# Mutating a nanobody against the protease Prp

Prp is a ribosomal processing cysteine protease, and the version studied here came from bacteria of the order Eubacteriales.

The target sequence, which may be one domain of the protein: MIQAIFFKNNENIIGFEIKNHGRDIVCSAVSILSLNTVNSLEAFTDAKYSVDYDTNGGFLKCIINKNSLCEKAILLLSSLELGLKGIEIEYPKDISLKYKEV

The starting nanobody: QVQLQESGGGLVQAGGSLRLSCAASGSILYFFIMGWYRQAPGKQRELVAHSILGGETKYADSVKGRFTISRDNAKNTVYLQMNSLKPEDTAVYYCNAAEFRIGGPLDSYWGQGTQVTVSS

A model of the two together, with the target as the first chain:
Amino acid sequence: MIQAIFFKNNENIIGFEIKNHGRDIVCSAVSILSLNTVNSLEAFTDAKYSVDYDTNGGFLKCIINKNSLCEKAILLLSSLELGLKGIEIEYPKDISLKYKEV
Amino acid sequence: QVQLQESGGGLVQAGGSLRLSCAASGSILYFFIMGWYRQAPGKQRELVAHSILGGETKYADSVKGRFTISRDNAKNTVYLQMNSLKPEDTAVYYCNAAEFRIGGPLDSYWGQGTQVTVSS
């Protein structure tokens, strides 16, 4: 089961962590959404962020530096949450969303 | 499929510079982690530099401040600028493209390698 954790600060999503395995179709959907979110942060915002990943796959973490938080970055992360929530509804045995205040 | 071809290796004096190129054929490198690795005779292949998602780069400690990885997405090419070269940088340099994927092993593609020789 894929675990997706959204990190919140003062009601804003400021980052995410995705780990573990699910069915290939769910892994592919989660990978495209999460990777496009990181690439969109780079392409469309001035936010500073860190990215950590396992070179063997199955782990991706992205956190916005709080002093560079902006509306565009919050929107992109909220868009990711919307997409992953839709996947969780359709594939509840393959992905679980969790939230953590930081 | 991604095919990689390195170029730009050669013989250089210590303190000199070289720029390696890795041309990719096939798909756009948008979702790949691009990296440079090297292998000296009798040693294991080691990471030199990654270009990771979102533009953040990672370097081996032995090359920090001297080597720079960069990408030209329009040309499907990754570069390694090597400055202040030392004899211990002598190795075959390999380009690597790893397709990042949640929940599965990475598909990885390697180039053939290019020799870099740094003479004192």

The site included a helical stretch of the target from C27 to A43, strand residues such as I18, V51, Y53 and L60, and a loop from D54 to G58. Both chains are numbered sequentially, without an antibody numbering scheme.

All structures and binding outcomes here were computed, not measured. Each mutant was built on and compared with the best design so far, called the template. The first template was the starting nanobody, which the model could not place confidently on Prp.

## 1. F31I, G54E and F100A

Combining F31I in CDR1, G54E in CDR2 and F100A in CDR3 was predicted to diminish binding. The mutant lost two aromatic rings and gained a negative charge. Neither it nor the template had a reliable pose, so contacts could not explain the drop.

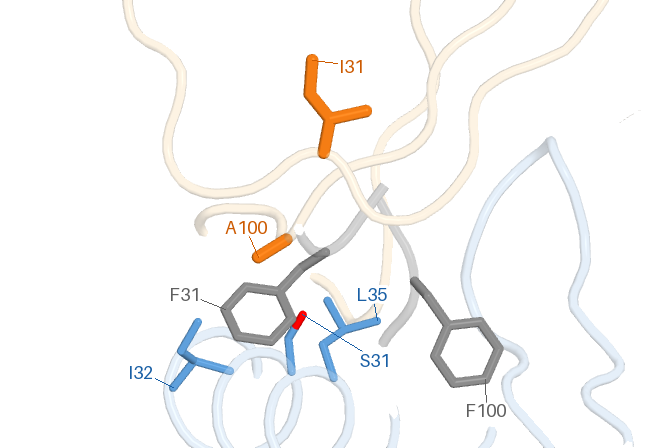
F100A and F31I near target S31, I32 and L35, with old side chains in gray, new ones in orange and target residues in blue. Only one of the repeated predictions is pictured each time, with dashes for its possible hydrogen bonds; the text goes by what most predictions agree on, which may be fewer bonds.

## 2. H50W, G54V and I102Y

With H50W and G54V in CDR2 and I102Y in CDR3, the nanobody ranked worse. All three side chains grew, but the placement stayed uncertain and there was no telling which mattered.

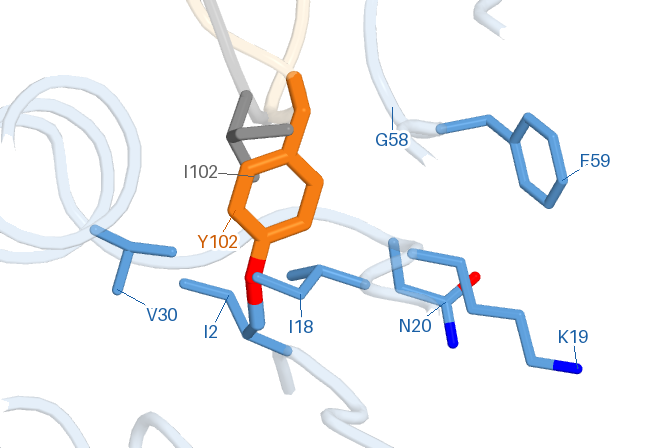
I102Y among target I18, K19, V30, G58 and F59.

## 3. Y30N, G54W and I102R

Predicted affinity decreased when Y30N, G54W and I102R were made together, one in each CDR. Again there was no trustworthy pose to interpret, and the starting nanobody remained the template.

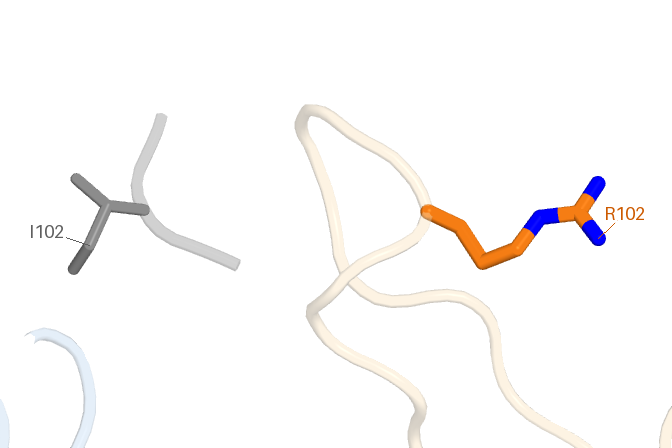
I102R, with no target residue close enough to draw.

## 4. L29R

The CDR1 mutation L29R was predicted to boost binding greatly. The nanobody now had a pose worth reading, although R29 itself only grazed the target's I32, L35, N36 and N39. Such light contact did not explain the size of the gain. Trading a greasy side chain for a long, charged one may have favored this orientation over competing ones. L29R entered the template.

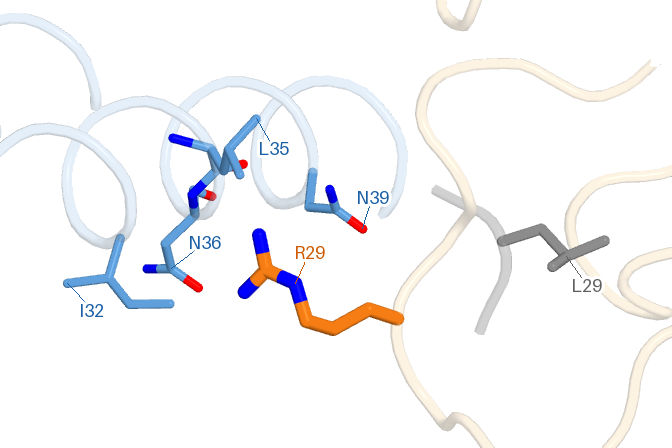
L29R beside target I32, L35, N36 and N39.

## 5. F32Y

F32Y, also in CDR1, made the nanobody far less likely to bind, by the model. F32 had rested against the target's L35, V51, Y53 and L60, and the tyrosine mutant had no dependable pose. Tyrosine adds only a hydroxyl, which suggests that this hydrophobic patch lacked either room or a hydrogen-bonding partner for it.

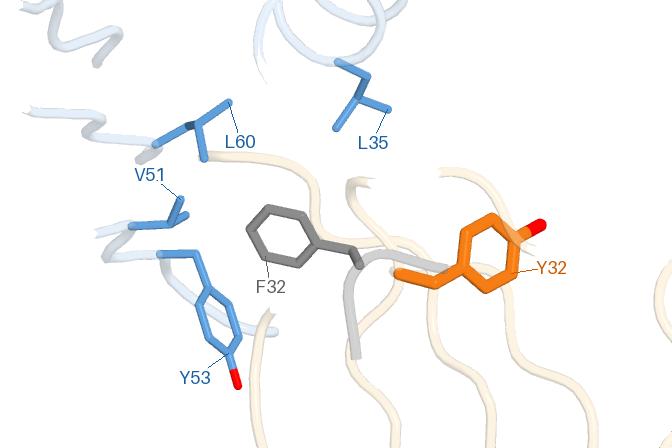
F32Y with target L35, V51, Y53 and L60.

## 6. E99N

The modelled interface deteriorated with E99N in CDR3. Both glutamate and asparagine lay against the target's L35, but elsewhere the nanobody's Y30 stopped packing against target E42. The shorter, neutral side chain may have acted indirectly, by changing how the loops sat.

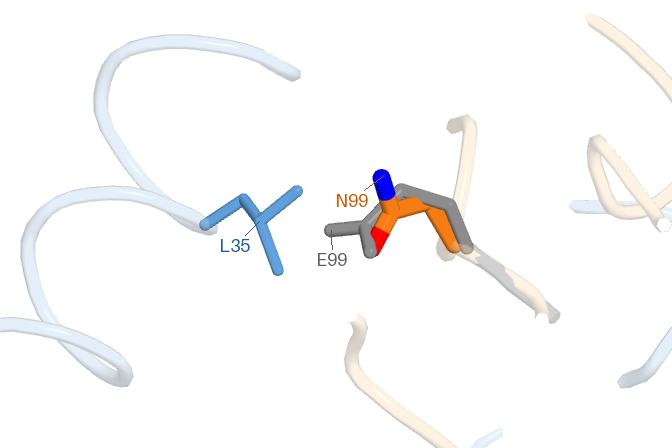
E99N next to target L35.

## 7. F100R and I102Y

The CDR3 pair F100R and I102Y ranked far worse. F100 had nestled among the target's L35, Y53, G57, F59 and L60. I102 had packed against target I18, C27 and S31, while its backbone hydrogen-bonded to H21, S31 and G58.

The mutant could no longer be placed with confidence. A charge in the first hydrophobic pocket or a bulky ring in the second could each have been responsible.

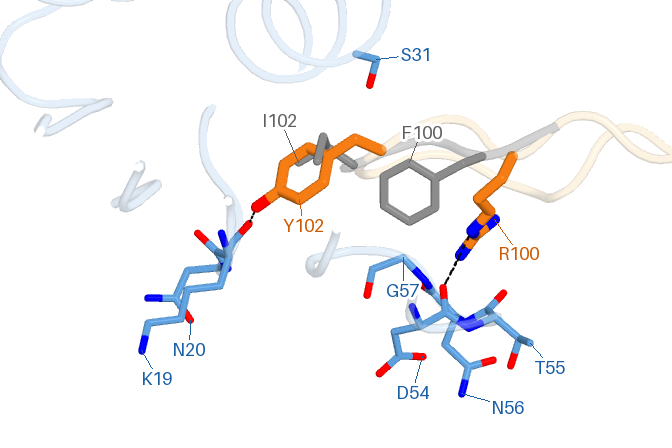
I102Y and F100R with target K19, N20, S31 and the D54 to G57 loop.

## 8. I52L and P105I

Pairing I52L in CDR2 with P105I in CDR3 sharply decreased predicted affinity. I52 had leaned on the target's Y53, while P105 only brushed target T55 and N56. One mutation moved a side-chain branch and the other removed a backbone constraint. The pose became uncertain, and their effects could not be separated.

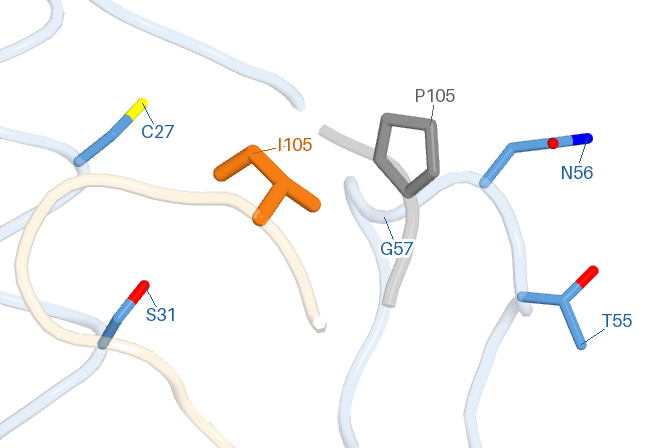
P105I near target C27, S31, T55, N56 and G57.

## 9. I102E

On its own, I102E was predicted to diminish binding severely. The isoleucine had sat against the target's I18, C27 and S31, and with glutamate no reliable pose remained. Burying a carboxylate means stripping away its water, a cost this largely nonpolar pocket probably could not repay.

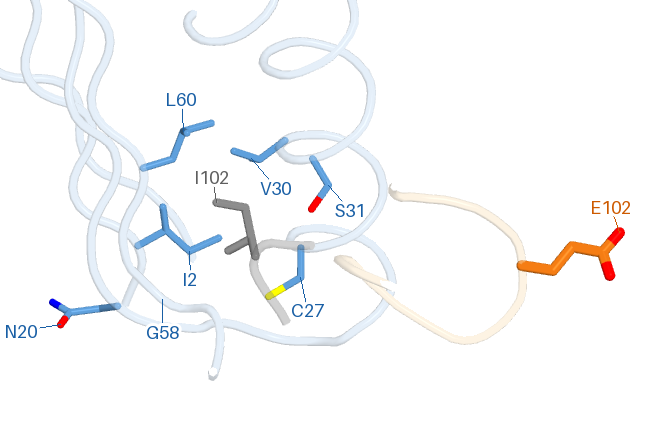
I102E surrounded by target I2, C27, V30, S31, G58 and L60.

## 10. L53V, I102S and G103Y

A mutant carrying L53V in CDR2 with I102S and G103Y in CDR3 ranked much worse. L53 had packed against the target's V38, N39 and E42, I102 had filled its pocket, and G103 had skimmed target H21, C27 and S31. Shrinking two packed side chains and enlarging a glycine were all plausible reasons for the loss of a convincing pose.

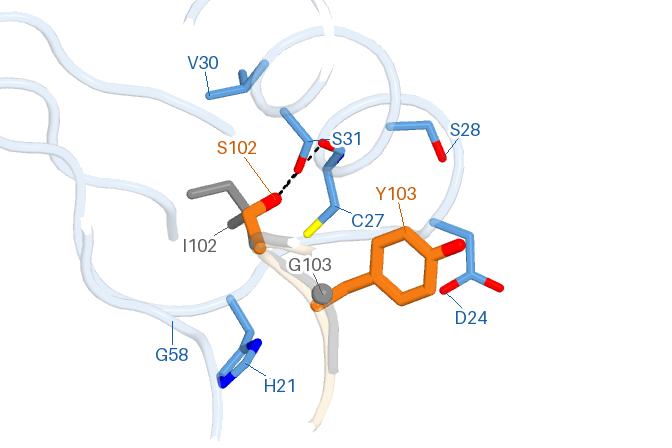
I102S and G103Y near target H21, D24, C27, S31 and G58.

## 11. Y30K and L53V

Y30K in CDR1, together with L53V, left the nanobody much less likely to bind in the model. Y30 had laid its ring on the target's E42 and A43 and made a backbone hydrogen bond to N39, next to where L53 sat. Lysine might in principle pair with target E42, but no firm pose emerged. Losing the ring, shortening the leucine, or both may have undone the packing on this helix.

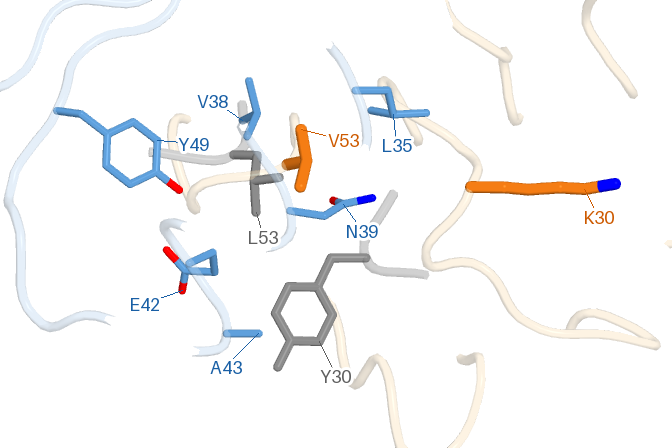
L53V and Y30K facing target L35, V38, N39, E42, A43 and Y49.

## 12. F32L, K58E and R101F

The modelled interface improved with F32L, K58E and R101F, one in each CDR. L32 kept the target's V51 and Y53 but gave up L35 and L60. Position 58 in the nanobody made no steady contact before or after. R101 had only grazed target S31, G57 and G58, whereas F101 packed against C27.

Elsewhere, I102 traded packing on target S31 for K19 and G58, L106 gained target Y53, and F100 lost target Y53 and G57. The new ring at 101 may have helped, but no mutation was tested alone. All three joined the template.

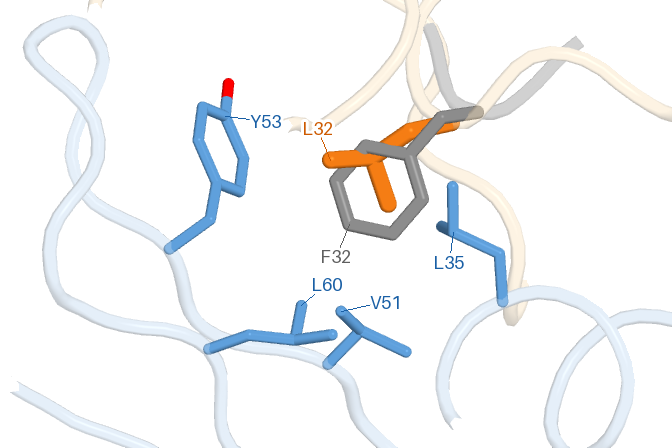
F32L with target L35, V51, Y53 and L60.

## 13. P105I

Made alone on the new template, P105I ranked worse. Proline had lightly touched the target's T55, N56 and G57, while isoleucine grazed only T55. L32 lost target V51 and Y53, and I102 lost K19, although I52 and F100 gained contacts. Such scattered changes suggest that proline helped hold CDR3 in shape.

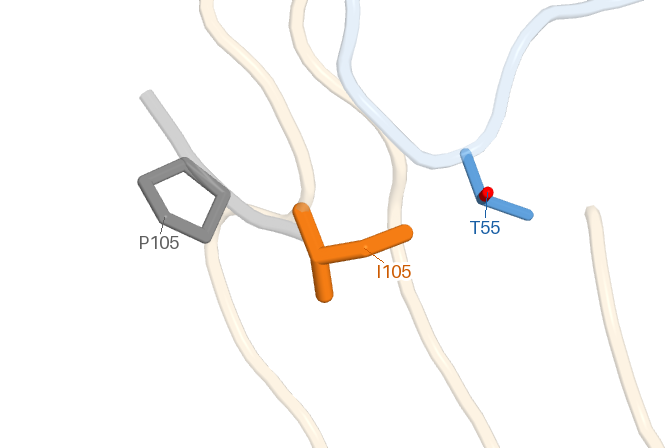
P105I beside target T55.

## 14. R29P and F101Y

R29P with F101Y left predicted affinity about the same. R29 had by now been packing against the target's I32, whereas P29 just brushed N39. Y101 sat on target C27 as phenylalanine had, and the nanobody's N73 and F100 gained packing on target E42 and Y53, respectively.

Unless the mutations offset each other, arginine was not essential at 29 and position 101 could accept a hydroxyl. The template stayed as it was.

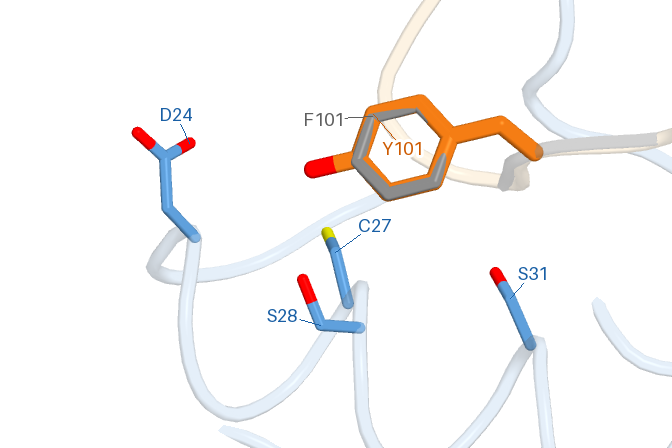
F101Y near target D24, C27, S28 and S31.

## 15. L106A and D107P

The CDR3 mutations L106A and D107P were predicted to boost binding. L106 had packed against the target's Y53 and T55, with a backbone hydrogen bond to T55, while A106 barely reached T55. Neither residue at 107 made steady contact.

Meanwhile F100 regained target Y53, I102 gained F59, and I52 replaced L32 against V51, though G104 lost its backbone hydrogen bond to target G57. Alanine may have made room for F100, or proline may have steadied the loop. Both were carried into the template.

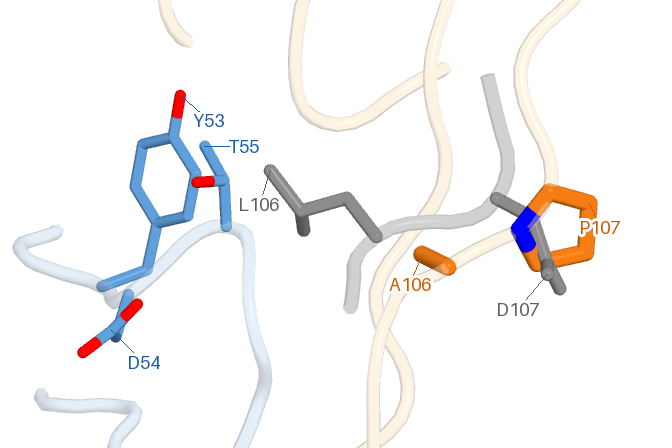
L106A and D107P alongside target Y53, D54 and T55.

## 16. F100L

Predicted affinity decreased steeply with F100L. Leucine kept the target's L35 and L60 and picked up S31, but lost Y53, G57 and F59. The nanobody's I102 also shifted, gaining target S31 while losing packing on K19, G58 and F59. Being hydrophobic was apparently not enough here, and the broad, flat ring seemed necessary to span the pocket.

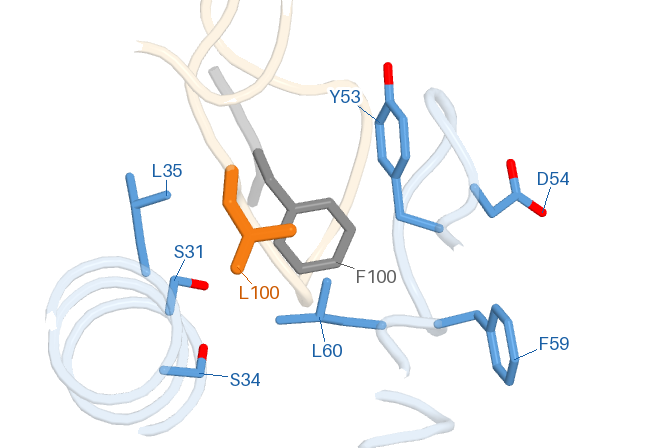
F100L among target S31, L35, Y53, F59 and L60.

## 17. L53F

With L53F in CDR2, the modelled interface deteriorated badly. Phenylalanine touched the same target residues as leucine: V38, N39 and E42. However, Y30 lost its backbone hydrogen bond to target N39 and its packing on A43, and framework residue N73 lost its hydrogen bond to target E42. The larger ring probably pushed its neighbors away from the helix.

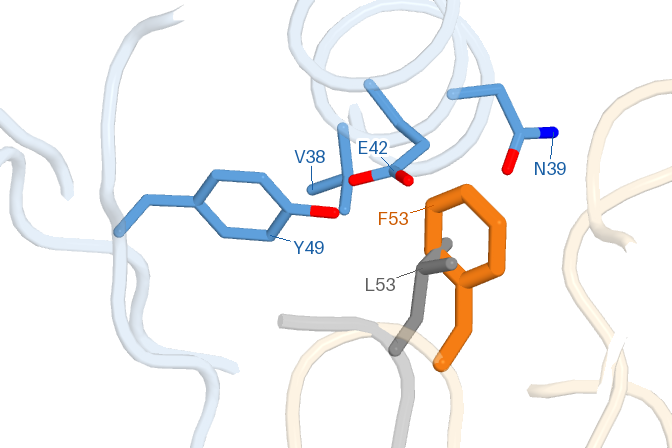
L53F against target V38, N39, E42 and Y49.

## 18. L53F, G54A and I102L

L53F combined with G54A and I102L ranked far worse. F53 moved off the target's N39 and E42 toward L35 and V51, still touching V38. A54 packed against target Y49 and V51 but lacked glycine's backbone hydrogen bond to Y49. L102 kept the backbone bonds and added one to target H21, trading packing on K19 and F59 for I2 and V30.

Y30 slid from target N39 and E42 to N36, R29 left target I32, and F101 gained target D24. Since L53F alone had fared badly, the other two mutations could not be judged individually.

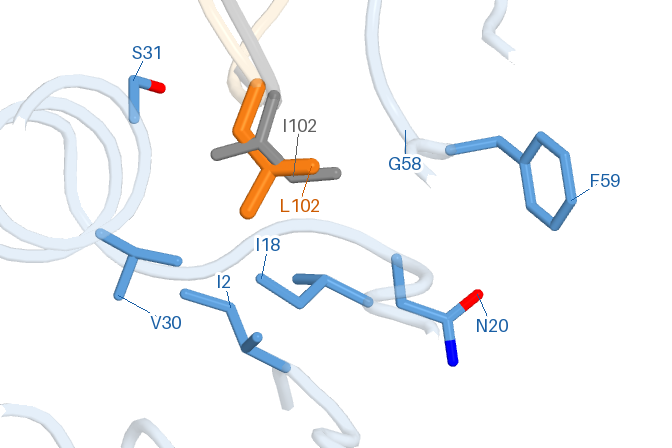
I102L among target I2, I18, V30, S31, G58 and F59.

## The final design and what Prp wants

The best design was mutant 15, carrying L29R, F32L, K58E, R101F, L106A and D107P. It ranked far better than the starting nanobody, and its predicted interface was moderately confident.

Its sequence: QVQLQESGGGLVQAGGSLRLSCAASGSIRYFLIMGWYRQAPGKQRELVAHSILGGETEYADSVKGRFTISRDNAKNTVYLQMNSLKPEDTAVYYCNAAEFFIGGPAPSYWGQGTQVTVSS

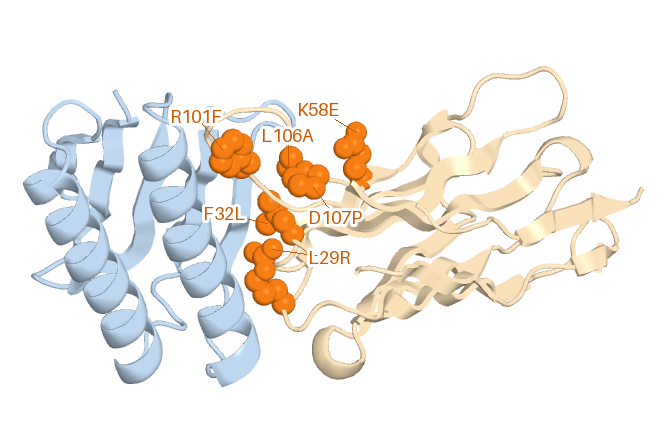
The whole final complex, with the target in pale blue, the nanobody in pale orange and side chains that differ from the start as orange spheres.

The predictions favored a hydrophobic CDR3 anchor. That meant phenylalanine at 100 against the target's L35, Y53, F59 and L60, and isoleucine at 102 against target I18, C27 and F59, with backbone hydrogen bonds to S31 and G58. An aromatic ring at 101 covered target C27, and proline was preferred to isoleucine at 105.

On the target's V38 to A43 stretch, the favored design placed Y30 and a leucine at 53, with N73 hydrogen-bonding to target E42. The nanobody's G54 bonded through its backbone to target Y49, while the nonpolar L32, I33 and I52 gathered around target Y53. Arginine was strongly favored over leucine at 29, though proline appeared tolerable.

The predictions argued most clearly against a negative charge at 102, leucine at 100, tyrosine at 32 and phenylalanine at 53, and less strongly against asparagine at 99. Overall, they favored nonpolar side chains of closely matched size and shape, supported by backbone hydrogen bonds.